Improving a minibinder against a ricin B lectin domain-containing protein

The target is a ricin B lectin domain-containing protein, with this sequence: MSRRSLTTLLAAGGAAAVMALLPATAQAQPYSGGNYGIYGQEGQYPTTTFCSGTFRQIGATKYFEGMALKYFYSDKCGSFARIENSRPGCEAVLHRSDNGTGRNDGWVSETVDTGINYAYTQMGNNLNGRVSRALLACDGHDLINTGWY

The binder starts as this 64-residue design: LSELDAEEQFRARLKFKRWALENGYMEPSTRGGRSQVQRRVLALMERFVEEHGLEALREIARMP

Here is the predicted structure of the unmutated complex.
Amino acid sequence: MSRRSLTTLLAAGGAAAVMALLPATAQAQPYSGGNYGIYGQEGQYPTTTFCSGTFRQIGATKYFEGMALKYFYSDKCGSFARIENSRPGCEAVLHRSDNGTGRNDGWVSETVDTGINYAYTQMGNNLNGRVSRALLACDGHDLINTGWY
Amino acid sequence: LSELDAEEQFRARLKFKRWALENGYMEPSTRGGRSQVQRRVLALMERFVEEHGLEALREIARMP
């Protein structure tokens, strides 16, 4: 259920409680699974004030049928995946492994929306010995990936 | 869905999304804003498992 919640400050004894306008999570959650979200910055986009401008591309751009897959990394914030020159319905995906094993322990995706040809994910936290990789997926298939960093 | 590990969830979700679109369980996203397909796939997948069981989802996940 997509929602923006209002959180009320409780008042006992006759003072009107003003519900804190906690906008927070009324919007839809990004599409994610496994234990995604348990590490810092996970659940947030790389465009936050804290993280914006700290990313650099790692590795070569990968291509599938003219679509580009890129992996971005920040020593401060972790990583995110971006796809370009793609099409609606295709997804950028980020997998994160908890301990450097290269096993997908948590993932987040972002689908290319109607009217544009790109997407980028929320961040995955591949700091502190963890690793992550980017993938491009379309039509039920993960088509290419960057390998683990 | 919590019974699947992360990789299994990811793969089932990819296959389920394609299957749902092909079989008319959902329509592609049509107009601006954030894609609703992502949210609808998760909700539909959970509902599908509640109605048909986890093994039915696993059958979809095995499709080529």
């Amino acid at each position: 259920m997509s929602r923006r919640s209002l959180t009320t400050l409780l008042a006992a004894g006759g003072a009107a409680a003003v519900m804190a306008l906690l906008p927070a999570t009324a919007q839809a959650q990004p599409y994610s699974g496994g234990n995604y979200g348990i590490y810092g910055q996970e659940g947030q986009y790389p465009t936050t004030t804290f993280c914006s401008g700290t990313f650099r591309q790692i590795g070569a751009t990968k291509y599938f049928e003219g679509m580009a897959l890129k992996y971005f990394y920040s020593d401060k914030c972790g990583s995110f995946a971006r796809i370009e020159n793609s099409r609606p319905g295709c997804e950028a995906v980020l997998h994160r492994s908890d301990n450097g094993t290269g096993r997908n322990d948590g993932w987040v995706s972002e689908t290319v929306d109607t009217g544009i040809n790109y997407a980028y994910t929320q961040m995955g936290n591949n700091l502190n010995g963890r690793v992550s990789r980017a993938l491009l997926a379309c039509d039920g298939h993960d088509l290419i990936n960057t390998g683990w960093y | 869905l919590s019974e699947l590990d992360a990789e299994e969830q990811f793969r089932a979700r990819l296959k389920f999304k394609r299957w749902a679109l092909e079989n008319g369980y959902m329509e592609p996203s049509t107009r601006g804003g954030r894609s609703q397909v992502q949210r609808r796939v998760l909700a539909l997948m959970e509902r599908f498992v509640e109605e048909h069981g986890l093994e039915a989802l696993r059958e979809i996940a095995r499709m080529p």

All structures and changes in binding described here are computed predictions, and none has been checked by experiment.

What happens when the binder's first helix takes L to F at position 14 and K to R at position 15? In the parent sequence, meaning the best design so far, L14 rests against target A137 and G140, and K15 hydrogen bonds to H141 and the G140 backbone. The mutant is predicted to bind far worse and has no reliable pose. An aromatic ring may be too bulky for this spot, though either edit could be responsible.

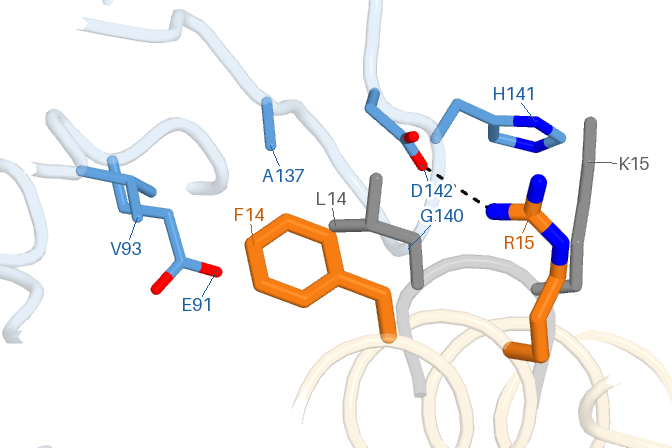
L to F at position 14 and K to R at position 15 near target A137, G140 and H141, with old side chains gray, new ones orange and target residues blue. Here and below, any dashes link polar atoms that lie close in one sampled model; the description keeps to bonds found in a majority of the models.

How does the binder fare with L to R at position 14 and T to R at position 30? L14 covers target A137 and G140, while T30, in the binder's loop, only grazes T114. Predicted affinity falls sharply, and the binder cannot be placed with confidence. Putting a charge into a nonpolar contact is the likelier cause, since T30 contributes little.

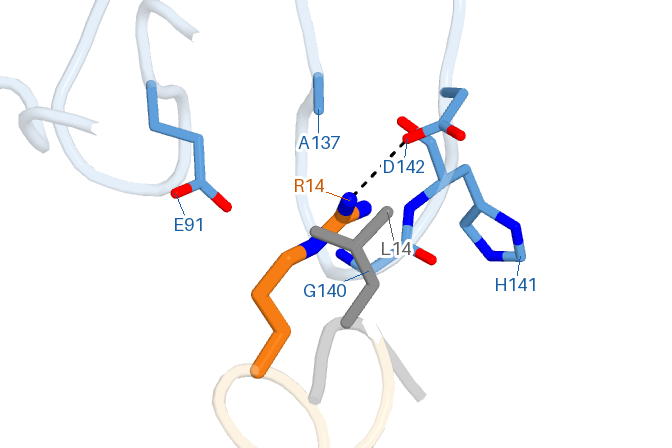
L to R at position 14, beside target A137, G140 and D142.

What about L to V at position 14 with V to M at position 41? L14 meets target A137 and G140, and V41, in the second helix, leans on Y31. The modelled interaction gets much weaker, leaving no dependable pose. Valine may be too short to fill leucine's place, although the longer methionine could also interfere.

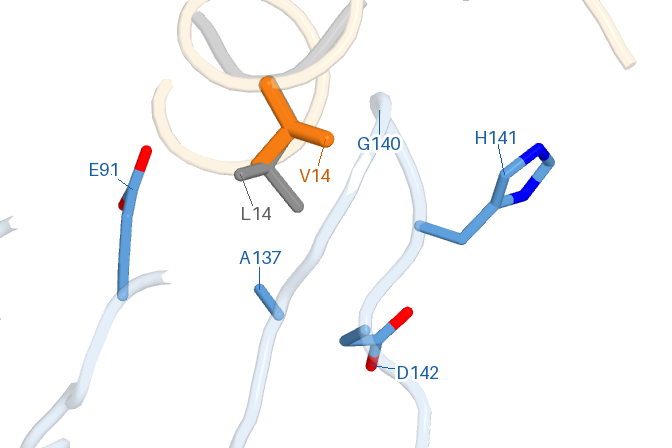
L to V at position 14, laid onto the parent's pose near target A137 and G140.

What follows from K to Q at position 17 and R to F at position 34? Binder K17 forms a salt bridge with target E91 and a hydrogen bond to the G89 backbone. Binder R34 pairs with E110 and hydrogen bonds to Y45 and, through backbone, D113. This mutant is predicted to bind worse. The binder shifts, with Q17 hardly reaching E91 and F34 lying against T111. Losing both salt bridges to this acidic surface probably explains the decline.

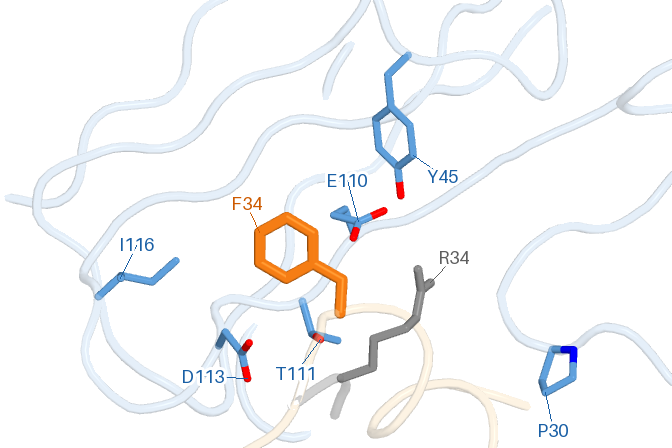
R to F at position 34, among target Y45, E110, T111 and D113.

How does L to R at position 14 do alongside T to Y at position 30? Binder L14 sits on target A137 and G140, and T30 brushes T114. The pair is predicted to be severely damaging, and no trustworthy pose emerges. R14 has now given this result with different partners, which points to arginine suiting the site poorly.

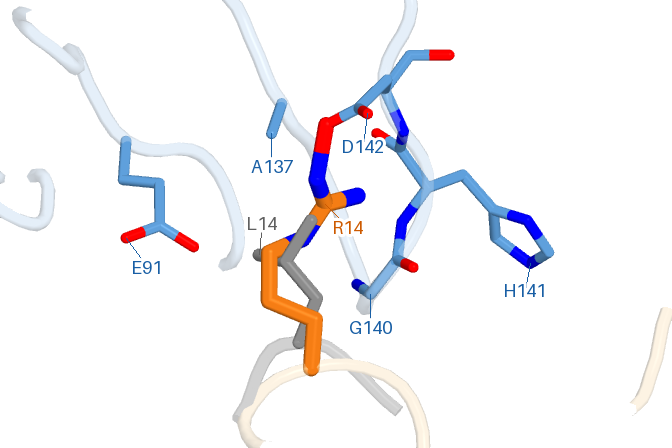
L to R at position 14, with target E91, A137, G140 and H141.

What is the effect of A to P at position 6 and R to L at position 39? Binder A6 touches target N104 and D105 and makes a backbone hydrogen bond to W107, while R39 touches A28. Predicted affinity hardly moves, so the parent sequence stays. P6 contacts G34 and D105 and keeps the bond to W107, and L39 rests on P30. Proline may fit because helices accept it most easily near their start.

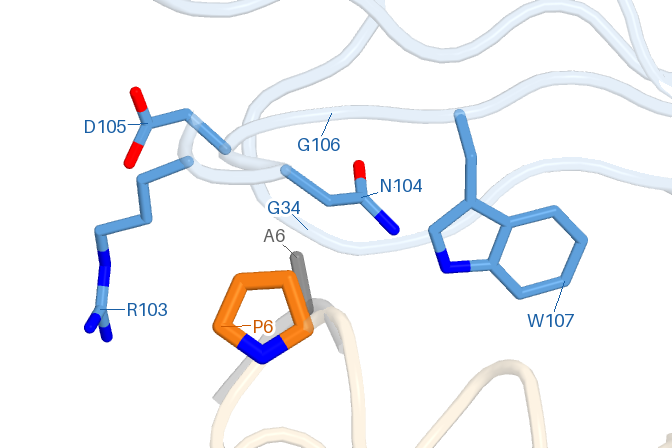
A to P at position 6, near target G34, D105 and W107.

What do R to K at position 34 and R to N at position 39 bring? Binder R34 bonds to target Y45, E110 and D113, and R39 lies against A28. The edits are predicted to be tolerated, without gain, and are not kept. K34 loses the hydrogen bonds but retains the E110 salt bridge, while N39 just skims P30. The charge at position 34 seems to matter more than arginine's shape.

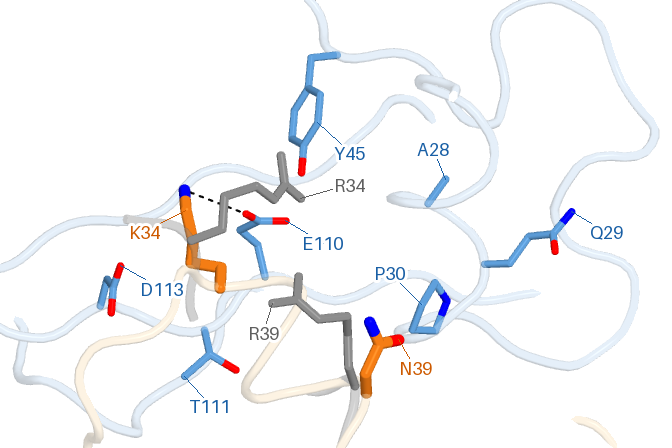
R to K at position 34 and R to N at position 39, with target A28, P30, E110 and D113.

What comes of A to V at position 6 and R to Q at position 11? Binder A6 meets target N104, D105 and W107. Binder R11 forms a salt bridge with D142 but lies close to the positive R133. The modelled interaction gets stronger, and this mutant becomes the parent sequence. V6 gives up the bond to W107 and adds contact with G34, while Q11 hydrogen bonds to D142. Fuller packing or relief of repulsion could help, but the edits cannot be credited separately.

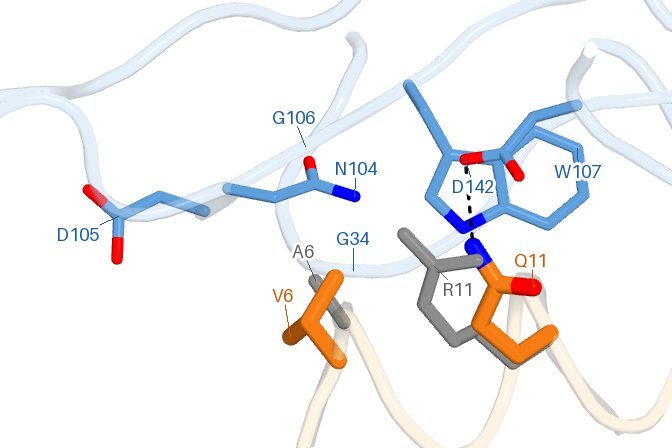
A to V at position 6 and R to Q at position 11, with target G34, N104, D105 and D142.

How does the design respond to R to Y at position 13 and Q to E at position 38? Binder R13 pairs with target E91 and lies on W107, and Q38 touches Y31. Predicted affinity rises, and both edits carry forward. In a shifted pose, Y13 hydrogen bonds to E91 and packs against it, W107 and S109. E38 bonds to S109, T111 and the backbone of E110 and T111, although it sits near the like-charged E91. Tyrosine plausibly suits this patch by offering both a broad ring and a polar tip.

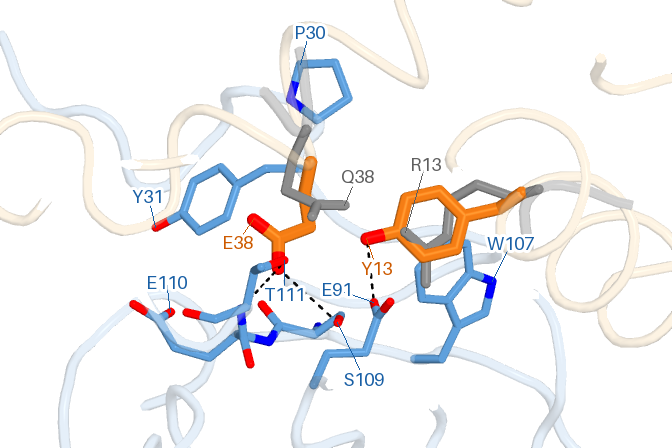
R to Y at position 13 and Q to E at position 38, with target E91, W107, S109 and T111.

What if the binder takes F to E at position 10 and S to E at position 35? F10 nestles against target V93, H95 and W107, and S35 hydrogen bonds to Y45 and E110. Binding is predicted to be far worse, with no credible pose. Both edits could hurt, since one puts a charge on a largely nonpolar patch and the other brings an acid toward E110.

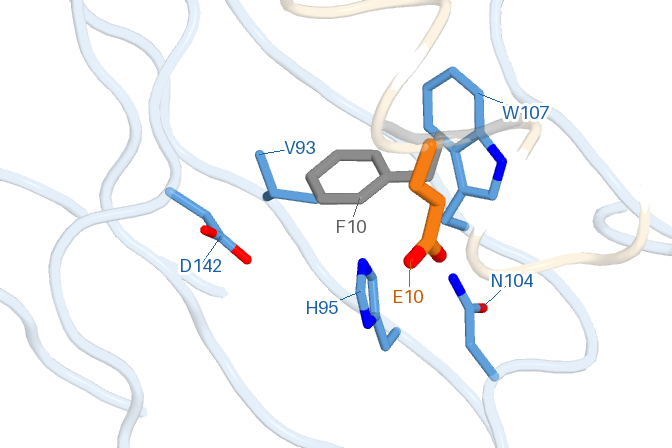
F to E at position 10, laid onto the parent's pose near target V93, H95 and W107.

Where do S to G at position 35 and E to Q at position 38 lead? Binder S35 bonds to target Y45 and E110, and E38 bonds along S109 to T111, close to E91. The combination is predicted to be advantageous and becomes the parent sequence. The pose moves, and G35 bonds to Y45 and E110 through its backbone. Q38 bonds to the backbone of W107 and S109 and packs against W107 and V108. Glycine may let the loop settle, while the neutral amide avoids repulsion from E91.

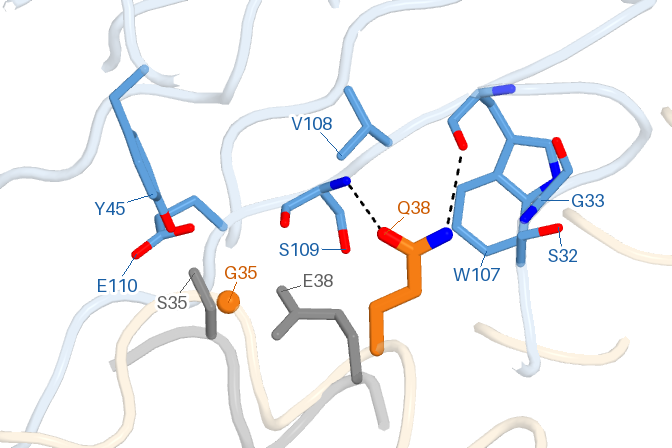
S to G at position 35 and E to Q at position 38, with target Y45, W107, V108, S109 and E110.

What results from L to I at position 14 and E to M at position 46? Binder L14 now contacts target A137, G140, H141 and D142, and E46 rests on Y31. The modelled interaction is about as strong as before, so neither edit is kept. I14 holds all those contacts except A137, and M46 still meets Y31. Together with the earlier mutants, this suggests that position 14 needs an aliphatic side chain of leucine's size.

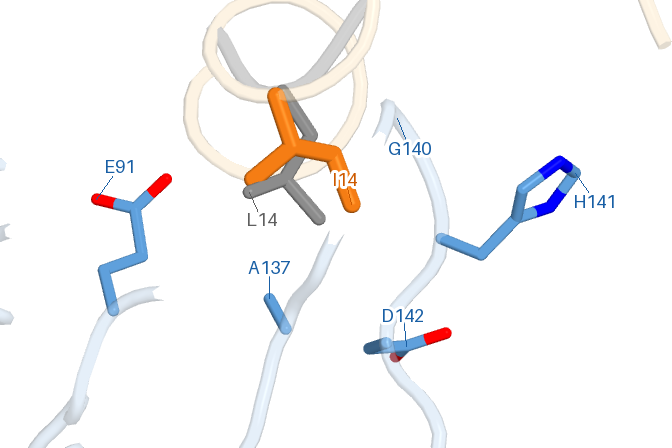
L to I at position 14, beside target A137, G140, H141 and D142.

What happens with R to M at position 31 and E to R at position 46? Binder R31 is only in fleeting contact with target D113, and E46 touches target Y31. Predicted affinity stays level, and the parent sequence stands. M31 remains peripheral, R46 finds no lasting partner, and binder S29 loses its bonds to D113 and T114. These contacts at the rim appear to count for little.

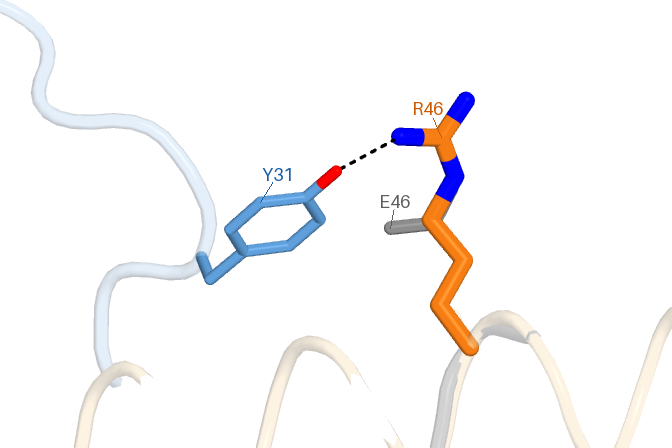
E to R at position 46, near target Y31.

How do G to A at position 35 and Q to T at position 38 turn out? Binder G35 bonds through its backbone to target Y45 and E110, and Q38 lies along W107 to S109. The modelled interaction gets weaker. A35 keeps the bond to E110 but loses Y45, T38 bonds to S109 and T111, and both touch Y31. Threonine is probably too short to reproduce glutamine's hold on W107 and V108, and the added methyl group at position 35 may disturb the loop.

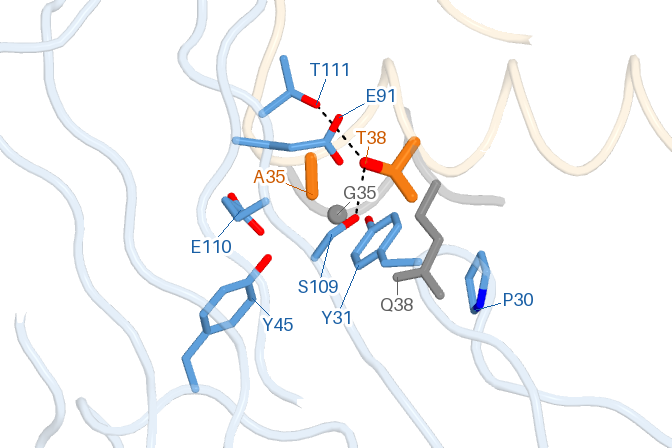
G to A at position 35 and Q to T at position 38, with target Y31, Y45, S109, E110 and T111.

What about Q to R at position 11 with T to A at position 30? Binder Q11 hydrogen bonds to target D142, and T30 lightly touches D113 and T114. The mutant is predicted to bind about equally well and is not adopted. R11 restores the salt bridge with D142, and A30 stays marginal. Either polar residue seems to serve, which casts doubt on removal of R11 as the source of the earlier gain.

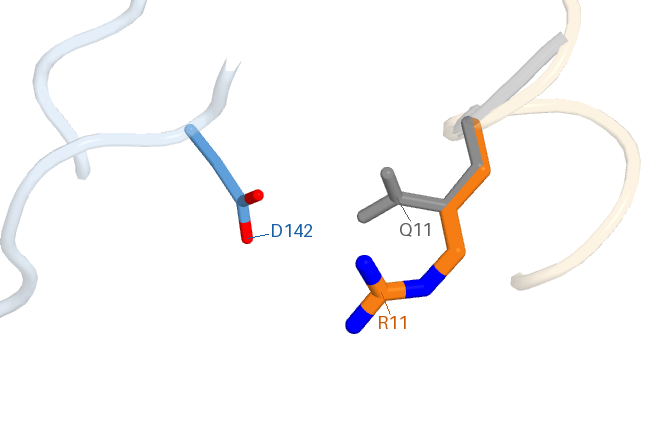
Q to R at position 11, beside target D142.

What do R to K at position 31 and L to K at position 42 do? Binder R31 grazes target D113, while L42 packs against target Y31, S32 and W107. Predicted affinity drops steeply. In the displaced pose, K42 retains only Y31, and binder Q9 loses its bonds to S32, G34 and W107. K31 stays at the rim, so the likelier cause is a charge where leucine had covered aromatic surface.

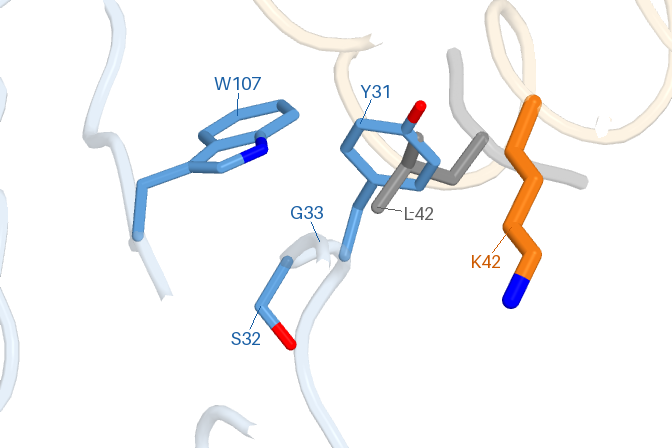
L to K at position 42, near target Y31, S32 and W107.

What is the outcome of V to A at position 6 and S to P at position 29? Binder V6 touches target G34, N104 and D105, and S29 bonds to D113 and, through backbone, T114. These edits are predicted to be neutral, leaving the parent sequence in place. A6 trades G34 for its former bond to W107. P29 keeps the bonds to T114 and packs on T111 and D113, suggesting that serine's hydroxyl is dispensable. Valine does not look essential either.

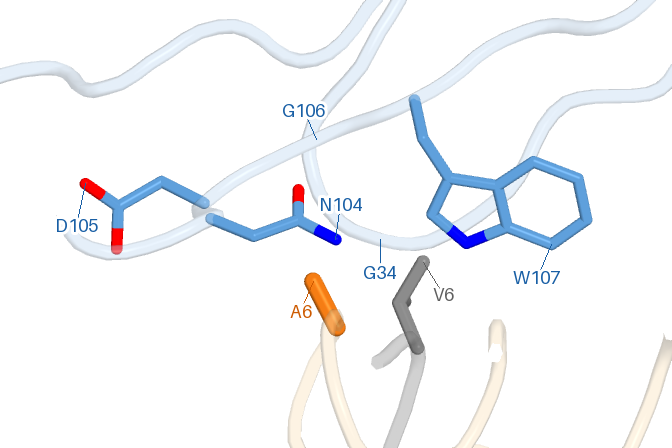
V to A at position 6, near target G34, N104, D105 and W107.

How does the binder fare with V to N at position 6 and Q to Y at position 11? V6 lies against target G34, N104 and D105, and Q11 bonds to D142. The modelled interaction is essentially unchanged, and the edits are set aside. N6 hydrogen bonds to the backbone of N104 and D105, while Y11 both bonds to D142 and rests on it. Both positions seem able to engage the same partners with varied chemistry.

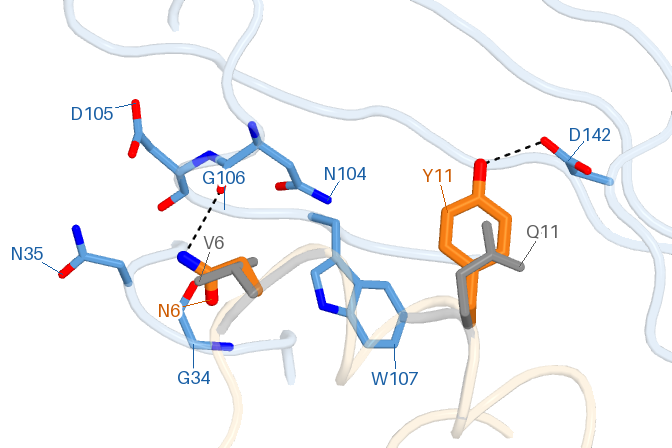
V to N at position 6 and Q to Y at position 11, with target N104, D105 and D142.

The best design carries V6, Q11, Y13 and G35, with position 38 back at its original glutamine, and is predicted to bind far better than the starting design. Its sequence is: LSELDVEEQFQAYLKFKRWALENGYMEPSTRGGRGQVQRRVLALMERFVEEHGLEALREIARMP

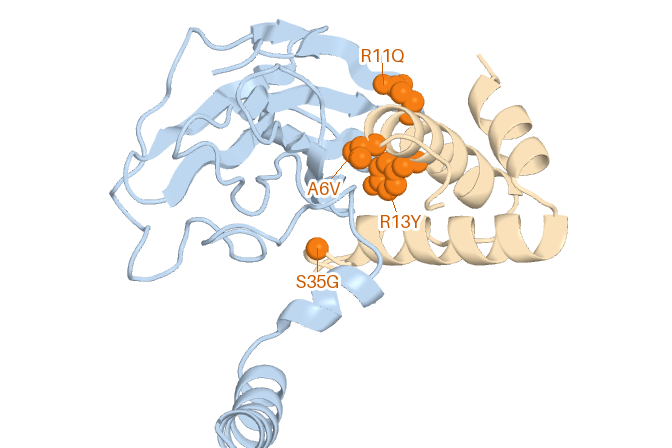
The final complex, with the target pale blue, the binder pale orange and the side chains that differ from the start as orange spheres.

The predictions favor a binder with a well-fitted nonpolar core, though paired edits make each position's role an inference. That core has phenylalanine at position 10 against target V93, H95 and W107, leucine or isoleucine at position 14 by G140 to D142, and leucine at position 42 on Y31 and W107. Around it, they favor Y13 between target E91 and W107, K17 paired with E91, a positive residue at position 34, glycine at position 35 by Y45 and E110, and Q38 bonding to the backbone of W107 and S109. Binder positions 6, 11, 29, 30, 39 and 46 appear more forgiving. The changes to avoid are charges at positions 10, 14 or 42, a larger or smaller residue at position 14, joint loss of the positive charges at 17 and 34, and alanine at 35 combined with a shorter side chain at 38.